Designing an antibody Fv against a nucleotidyltransferase domain-containing protein

The target is a nucleotidyltransferase domain-containing protein from Candidatus Chrysopegis kryptomonas, whose residues carry no prefix: MVRKWKWELYLNSIEKLAIEKLKNELLKIDGVVKVILFGSKVRGDFPRKSSIKSGESDIDILIIIEDLSSKDAVIKCVSEIELEYDIVLSPVIYTLKEYETNLKLKSPFFERIENEGISLL

The starting Fv, numbered sequentially along each of its heavy (H:) and light (L:) chains, is: VH: QVQLVESGGGSVQPGRSLRLSCEASGFTLSDSVMHWVRQPPGKGLEWVSSIIVFLDVTAYADSVKGRFTISRDNARNSLYLQMNSLRLEDTAFYYCAKNRDSDRVNDLAFAYWGQGTLVTVSS VL: QSVLTQPPSASGTPGQRVTISCSGSSSNIGSDDVYWYQQLPGTAPKLLIYRDDERPSGVPDRFSGSRSGTSASLAISGLRSEDEADYYCAAGGPGGLLVLVFGTGTKVTVL

Structure prediction before any mutation:
């Protein structure tokens, strides 16, 4: 079996404050079920770069909501954090049903989230 | 400049509880990934628990899950290990350790270590 | 709980090269960073190697790490009497981003 390299995620002090604030604000929204940090970068066969730096890449966040009624509130919350901290976030939003369906089907992305994602709940 | 000082070790009977402390200086605990590692006298190292402090994300070795709890007090710049239902095999030196790269969210390079505190569990 | 396998001991004379193997699996060394620690008698461990082959500031370049497949190796060139210590490998493991596994340890003796 071929195993993918684990994600590497870097956050500077400002980005850490932003993510902590985002976690707290998302938990106030009814219907938010899971909030998971994940990395879009992988350790692979390409040369290691000293240029992978905090603040130079999007911060990927998976947000699971009970149903679509919370989606606009979640998007607004993410945008407010981006503006307040002058950072770029990449939210990925799924309903709980969509999330559970993908796990049951063993979708590679969702299995990787289960193994390597940082759950903020 | 980074310093970690463990305390709270001692002798206890099986089934009892003990709380270890690790007082940190020279860095902000909330920016760090912090760890507990133990070593039975004359034996090898065993990872016990870790925390990504600013997220309150924790992990535990299977041997201690449900019995040990890692926590912190950011105002006191201190890390804790609450050890409940202690067993003979929990006898060890307990080290607290800090990650190397503050910007890496899951940094498991233990660059700084305390001196250790001895926990002895015996009848 | 999984463990990384190291030889119990290794030895050499001053100036020689000593290597220490660390044998794991695809679920740890095969997909995660490898770390090495030196533990001098009566002291806390000290980080020697991180990210398979990188040295922290202050660690001499006679210490080097490598990885091949599901195994890793620490080499000590120009062996010195102060290198007499226990050496542990470690790697990330399955079950989460914070899970770490230590090796069984190798006692290095300088003859």
């Amino acid at each position: 079996m071929v195993r993918k390299w684990k994600w590497e995620l870097y956050l500077n002090s400002i980005e850490k404050l932003a993510i902590e604030k985002l976690k707290n604000e998302l938990l106030k929204i009814d219907g938010v079920v899971k909030v998971i940090l994940f990395g879009s970068k992988v350790r692979g066969d390409f040369p290691r770069k000293s240029s992978i730096k905090s603040g130079e890449s999007d911060i990927d966040i998976l947000i699971i909501i009970e149903d679509l009624s919370s989606k606009d509130a979640v998007i607004k919350c993410v945008s407010e954090i981006e503006l307040e901290y002058d950072i770029v976030l990449s939210p990925v939003i799924y309903t709980l049903k969509e999330y559970e369906t993908n796990l049951k089907l063993k979708s590679p992305f969702f299995e990787r989230i289960e193994n390597e994602g940082i759950s903020l709940l | 400049q980074v310093q970690l000082v463990e305390s709270g070790g001692g002798s206890v009977q099986p089934g009892r509880s003990l709380r270890l402390s690790c007082e940190a200086s020279g860095f902000t605990l909330s920016d760090s990934v912090m760890h507990w590692v133990r070593q039975p006298p004359g034996k090898g190292l065993e990872w016990v628990s870790s925390i990504i402090v600013f997220l309150d994300v924790t992990a535990y070795a299977d041997s201690v899950k449900g019995r040990f709890t890692i926590s912190r007090d950011n105002a006191r710049n201190s890390l804790y290990l609450q050890m409940n239902s202690l067993r003979l095999e929990d006898t060890a030196f307990y080290y607290c350790a800090k990650n190397r790269d503050s910007d890496r969210v899951n940094d498991l390079a233990f660059a700084y270590w305390g001196q250790g505190t001895l926990v002895t569990v015996s009848s | 709980q999984s463990v990384l396998t190291q030889p119990p001991s290794a030895s050499g004379t001053p100036g020689q090269r000593v290597t220490i193997s660390c044998s794991g699996s695809s679920s740890n060394i095969g997909s995660d960073d490898v770390y090495w620690y030196q533990q001098l008698p009566g002291t806390a461990p000290k980080l020697l190697i991180y990210r398979d082959d990188e040295r922290p500031s202050g660690v001499p370049d006679r210490f080097s790490g490598s990885r091949s497949g599901t195994s890793a190796s620490l080499a000590i060139s120009g062996l010195r009497s102060e290198d007499e210590a226990d050496y542990y490998c470690a790697a990330g493991g399955p079950g989460g981003l914070l899970v770490l596994v230590f090796g069984t340890g190798t006692k290095v003796t300088v003859l």

Every structure and every shift in binding described here comes from computation, not experiment.

True or false: H:L55F, in round 1, would boost affinity for the target? False; predicted affinity falls sharply, and the starting design remains the running best. H:L55, in CDR-H2, rests against L120 and makes a backbone hydrogen bond to K23. With phenylalanine, no reliable bound arrangement emerges, perhaps because the rigid ring cannot fit where leucine does.

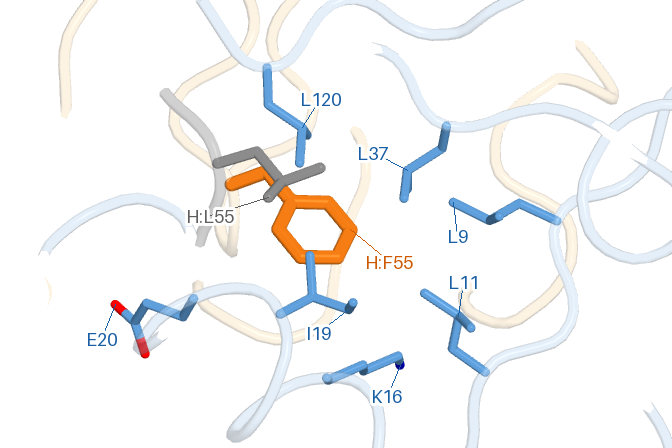
H:L55F near target I19, E20 and L120, with the old side chain gray, the new one orange and target residues blue. These views use one predicted model apiece and draw its polar contacts as dashes; the discussion ignores those that don't recur across predictions.

Round 2 pairs L:S27D with L:D33L in CDR-L1. Relative to the running best, is this a tighter or a looser binder? Tighter, by prediction, and both substitutions are kept. L:S27 has no consistent partner, whereas the aspartate forms a salt bridge with R3. L:D33 pairs with R43 but lies close to the like-charged E8; leucine gives up both the attraction and the repulsion and leans on W5.

Elsewhere, L:G96 gains a backbone hydrogen bond to K6, while H:F54 loses I19 and L:D52 loses its bridge to R48. Either substitution could account for the gain.

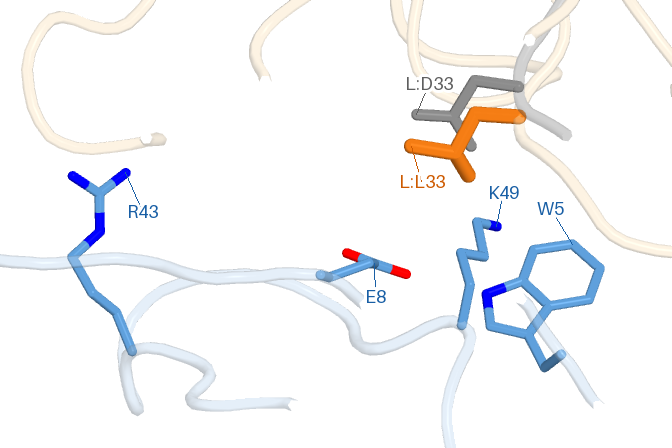
L:D33L among target W5, E8, R43 and K49.

Which word fits the binding of round 3's L:L97A variant, stronger or weaker? Stronger, as modelled, making it the running best. The CDR-L3 leucine touches K6, E116 and I118. Alanine keeps the E116 contact and adds a main-chain hydrogen bond with N115, although the bridge from L:D53 to K49 disappears. The smaller side chain plausibly lets the two backbones draw closer.

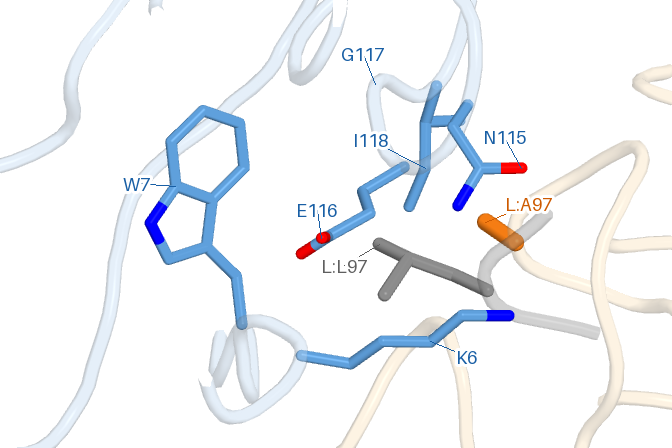
L:L97A beside target K6, N115, E116 and I118.

If round 4's variant, H:D101Y with H:R104K, were made, would it lose grip on the target? Yes, its grip is expected to loosen greatly, so neither substitution is kept. In CDR-H3, H:D101 only grazes Y10, while H:R104 lies against E8 and Y10. The variant cannot be placed on the target with confidence, and this round alone cannot say which substitution is responsible.

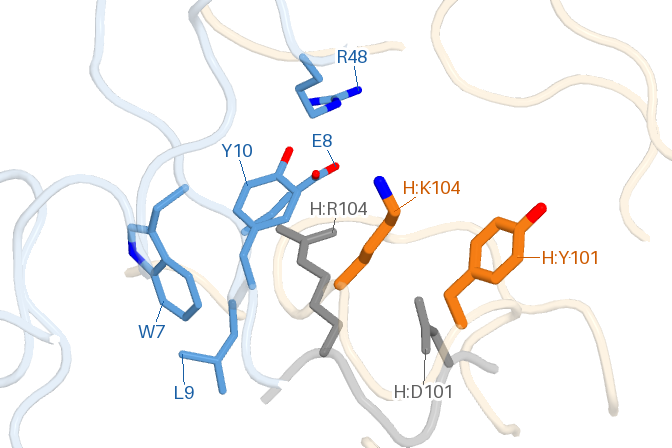
H:D101Y and H:R104K near target E8, Y10 and R48.

True or false: round 5's H:V105K would raise affinity? False; computed affinity drops steeply, and valine stays. This CDR-H3 residue pairs its backbone with that of L9 and nestles against L9 and L11. Lysine yields no dependable complex, probably because it brings a long, charged side chain into a nonpolar patch.

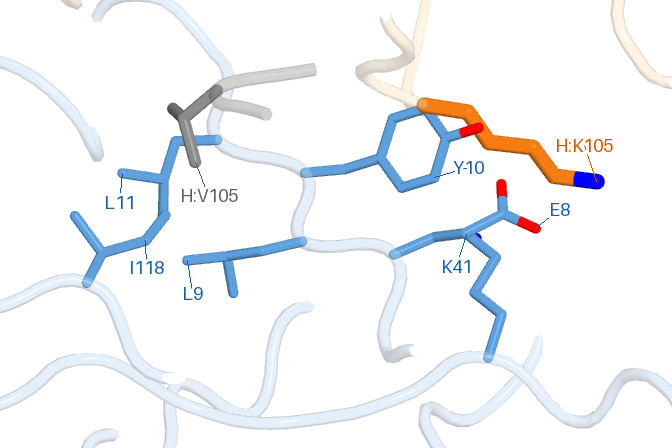
H:V105K laid onto the earlier design's pose, near target L9, L11 and I118.

Relative to the running best, is round 6's L:D52S variant a tighter or a looser binder? Neither; predicted affinity is about the same, and the running best stands. The CDR-L2 aspartate at this stage bridges to R43, while serine finds no lasting partner. H:L55 meanwhile picks up I19. The salt bridge seems to be worth little, or the new contact offsets its loss.

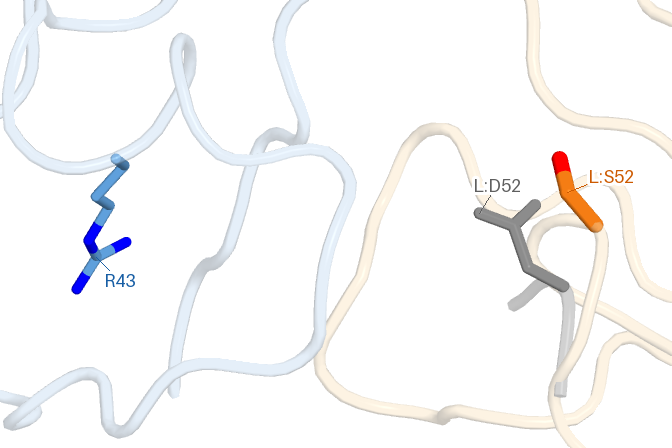
L:D52S beside target R43.

Round 7 tries H:D101Y alone. Is binding stronger or weaker? Far weaker in the prediction, so aspartate stays. No trustworthy pose emerges, showing that this substitution can do great harm without round 4's H:R104K. The aspartate's faint contact with Y10 does not explain so large an effect; its charge or its influence on loop shape may matter.

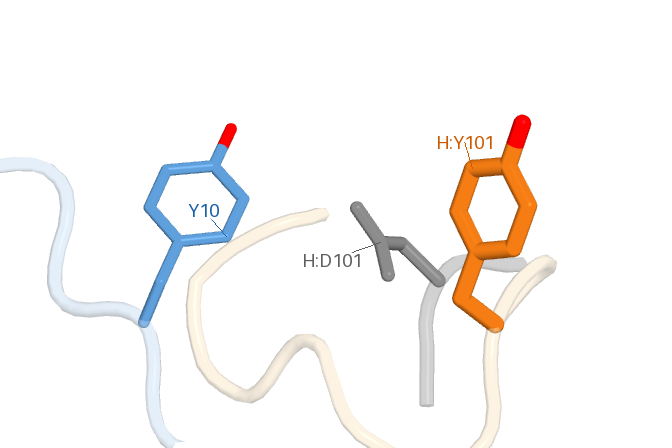
H:D101Y laid onto the earlier design's pose, beside target Y10.

Would round 8's L:G95H variant lose grip on the target? Yes, its modelled grip loosens, and it is set aside. The CDR-L3 glycine makes a backbone hydrogen bond to N115, whereas histidine merely brushes E114 and N115.

The binder shifts, losing contacts from H:R104 to E8, L:S31 to K6 and L:R67 to W5. New ones from H:L55 to I19, H:D103 to K16 and L:L33 to K6 evidently do not compensate. Glycine may permit a turn that histidine disfavors.

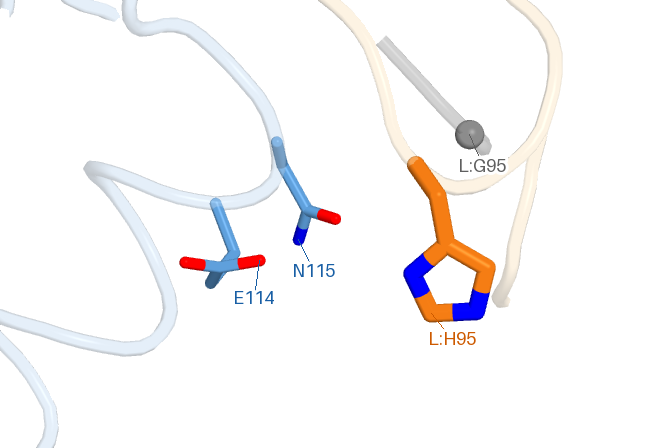
L:G95H next to target E114 and N115.

True or false: combining H:D103R with L:A97L in round 9 would boost affinity? False; predicted affinity plunges, with no convincing bound pose, and both are dropped. H:D103 in CDR-H3 shares a main-chain hydrogen bond with L11 and sits against L11 and N12, while L:A97 holds N115 and E116. Restoring leucine undoes round 3, and arginine reverses a charge near K16. Both could hurt, but their shares are unknown.

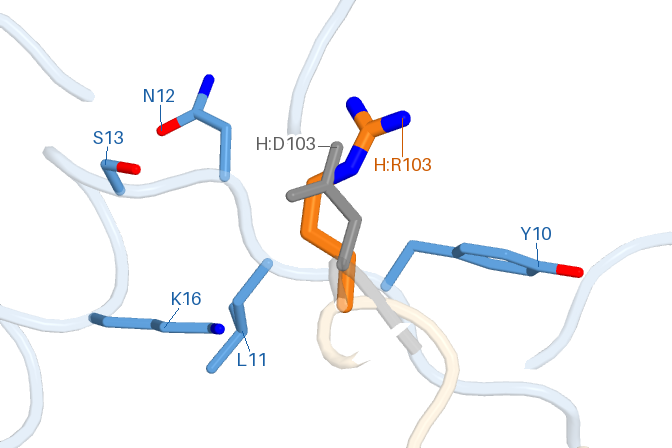
H:D103R laid onto the earlier design's pose, near target L11, N12 and K16.

Does round 10's H:R104F bind more tightly or more loosely than the running best? More tightly, as computed, and it becomes the new running best. Phenylalanine touches the same E8 and Y10 as the CDR-H3 arginine, suggesting that this site rewards a flat packing surface and needs no positive charge. H:D103 also gains a salt bridge with R43, and L:R67 settles against R3; either may contribute.

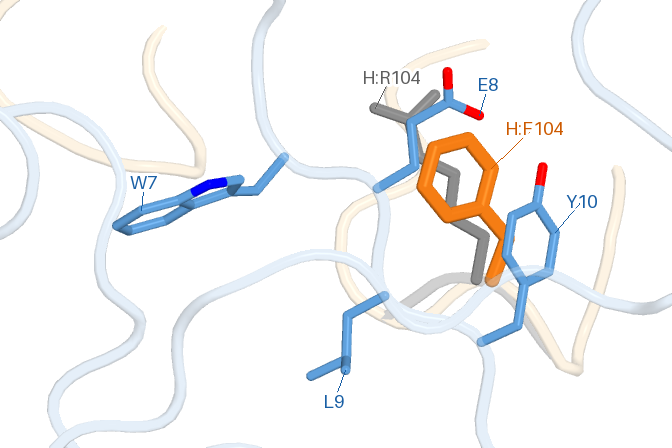
H:R104F alongside target W7, E8, L9 and Y10.

Round 11 combines L:G30A and L:L33R in CDR-L1. Which word describes its binding, stronger or weaker? Much weaker, by prediction, so neither is carried forward. L:G30 makes a backbone hydrogen bond to R3, and L:L33 now only skims E8. The variant has no well-defined pose. Alanine might strain the loop, or arginine might be repelled by R48 despite the nearby E8; the two are not tested separately.

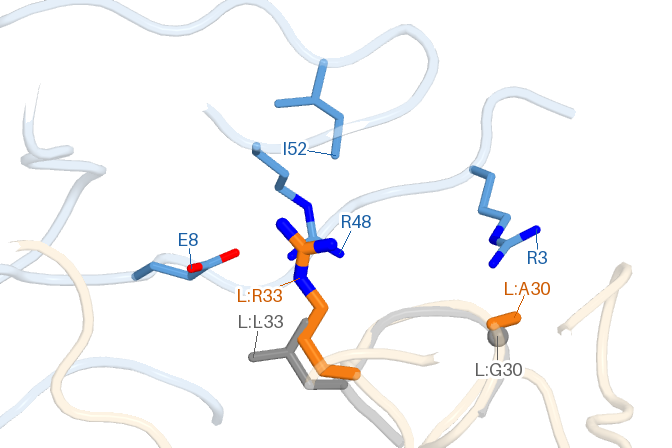
L:G30A and L:L33R laid onto the earlier design's pose, near target R3, E8 and R48.

If H:D31Y and H:D101G were made together, as in round 12, would the binder lose grip? Yes, a great deal in the prediction, and both aspartates stay. H:D31 in CDR-H1 makes a backbone hydrogen bond to K16, and H:D101 now bridges to R43. No reliable complex emerges without them. Removing two negative charges near basic target residues is one plausible cause, though tyrosine's bulk or glycine's flexibility could also matter.

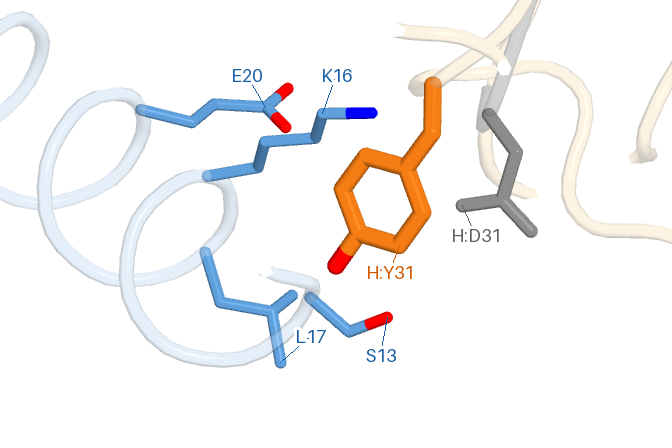
H:D31Y near target S13, K16, L17 and E20.

True or false: round 13's L:G96Y would improve affinity? False; modelled affinity goes far down, and glycine is retained. This CDR-L3 residue bonds backbone to backbone with N115, while tyrosine rests on E116 instead. The binder moves, separating H:V57 from L120, H:D103 from R43 and L:R67 from R3. The ring probably keeps the loop from making its close approach.

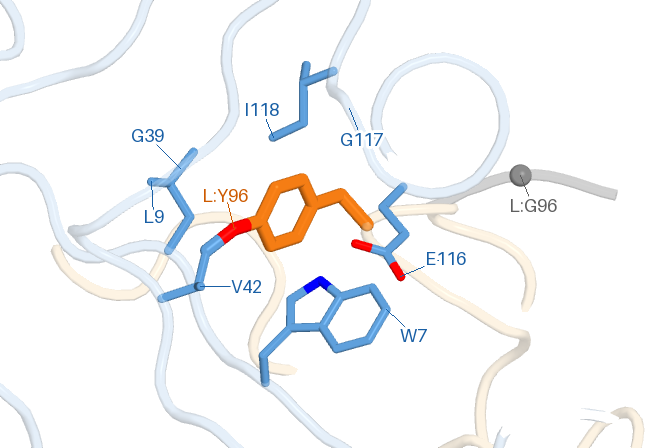
L:G96Y with the old binder laid onto the new pose, near target W7, E116 and I118.

Against the running best, is round 14's H:V57I variant tighter or looser? Looser, as predicted, so valine stays. The CDR-H2 valine touches both I118 and L120, but isoleucine touches only L120. H:D103 trades its R43 bridge for a hydrogen bond to target S54, and L:R67 loses both its packing and its like-charge encounter with R3. Even one extra carbon seems to disturb the fit.

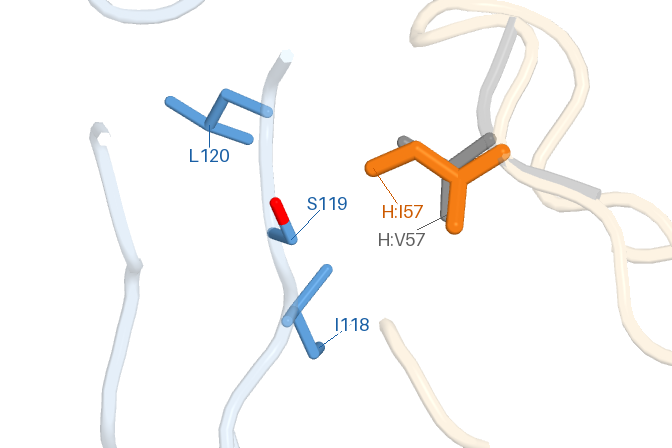
H:V57I beside target I118, S119 and L120.

Round 15 joins L:S31I with L:A97I. Is binding stronger or weaker? Weaker, as computed, and the pair is not kept. In CDR-L1, L:I31 preserves serine's main-chain bond with K6 and adds contact with R3. L:A97 by now only lightly touches K6 and the stretch from N115 to I118, whereas isoleucine presses on E116 and I118. Yet the same three outlying contacts vanish as in round 13. Added local packing may come at the expense of the wider fit, though neither substitution can be singled out.

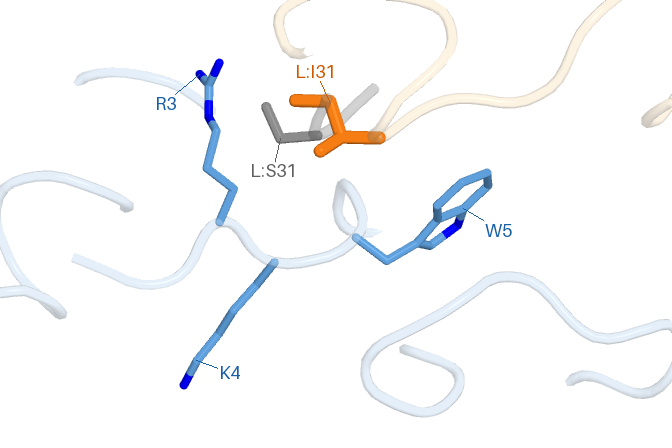
L:S31I near target R3, K4 and W5.

The overall best is the round 10 design, which carries L:S27D, L:D33L, L:L97A and H:R104F. It is predicted to bind far better than the start, through a confidently modelled interface. Its sequence is: VH: QVQLVESGGGSVQPGRSLRLSCEASGFTLSDSVMHWVRQPPGKGLEWVSSIIVFLDVTAYADSVKGRFTISRDNARNSLYLQMNSLRLEDTAFYYCAKNRDSDFVNDLAFAYWGQGTLVTVSS VL: QSVLTQPPSASGTPGQRVTISCSGSSDNIGSDLVYWYQQLPGTAPKLLIYRDDERPSGVPDRFSGSRSGTSASLAISGLRSEDEADYYCAAGGPGGALVLVFGTGTKVTVL

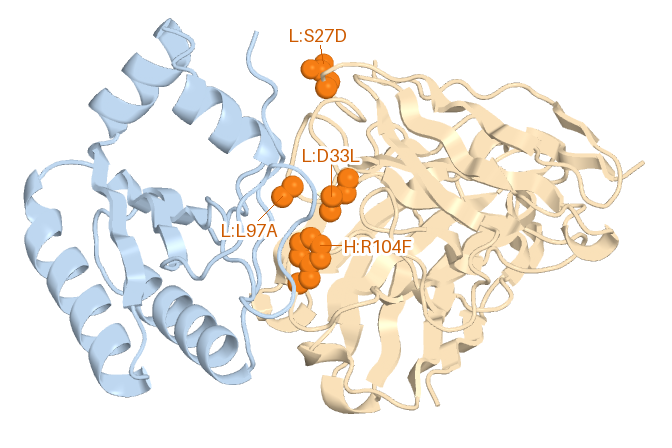
The whole final complex, with the target pale blue, the binder pale orange and the side chains that differ from the start as orange spheres.

The predictions favor a CDR-H3 that follows the target's backbone from W7 to L11, hydrogen bonding through H:D103, H:V105 and H:N106. They prefer an aromatic ring at H:104 against E8 and Y10, a compact nonpolar side chain at H:105, and aspartates at H:101 and H:103 near R43. In CDR-H2, the aliphatic H:I52, H:L55 and H:V57 cover I118 and L120, and enlarging either of the latter two is disfavored.

On the light chain, the predictions favor small residues opposite N115 and E116: glycine at L:95 and L:96, and alanine at L:97. L:G30 and L:S31 supply backbone bonds to R3 and K6, while L:D32, L:R51 and L:D53 pair with K6, E8 and K49; the charge at L:52 appears dispensable. L:D27 and L:L33 help as a pair, although neither keeps a prominent contact in the final model. The main things to avoid are bulk at the tip of CDR-L3, tyrosine at H:101 and a positive charge against L9 and L11.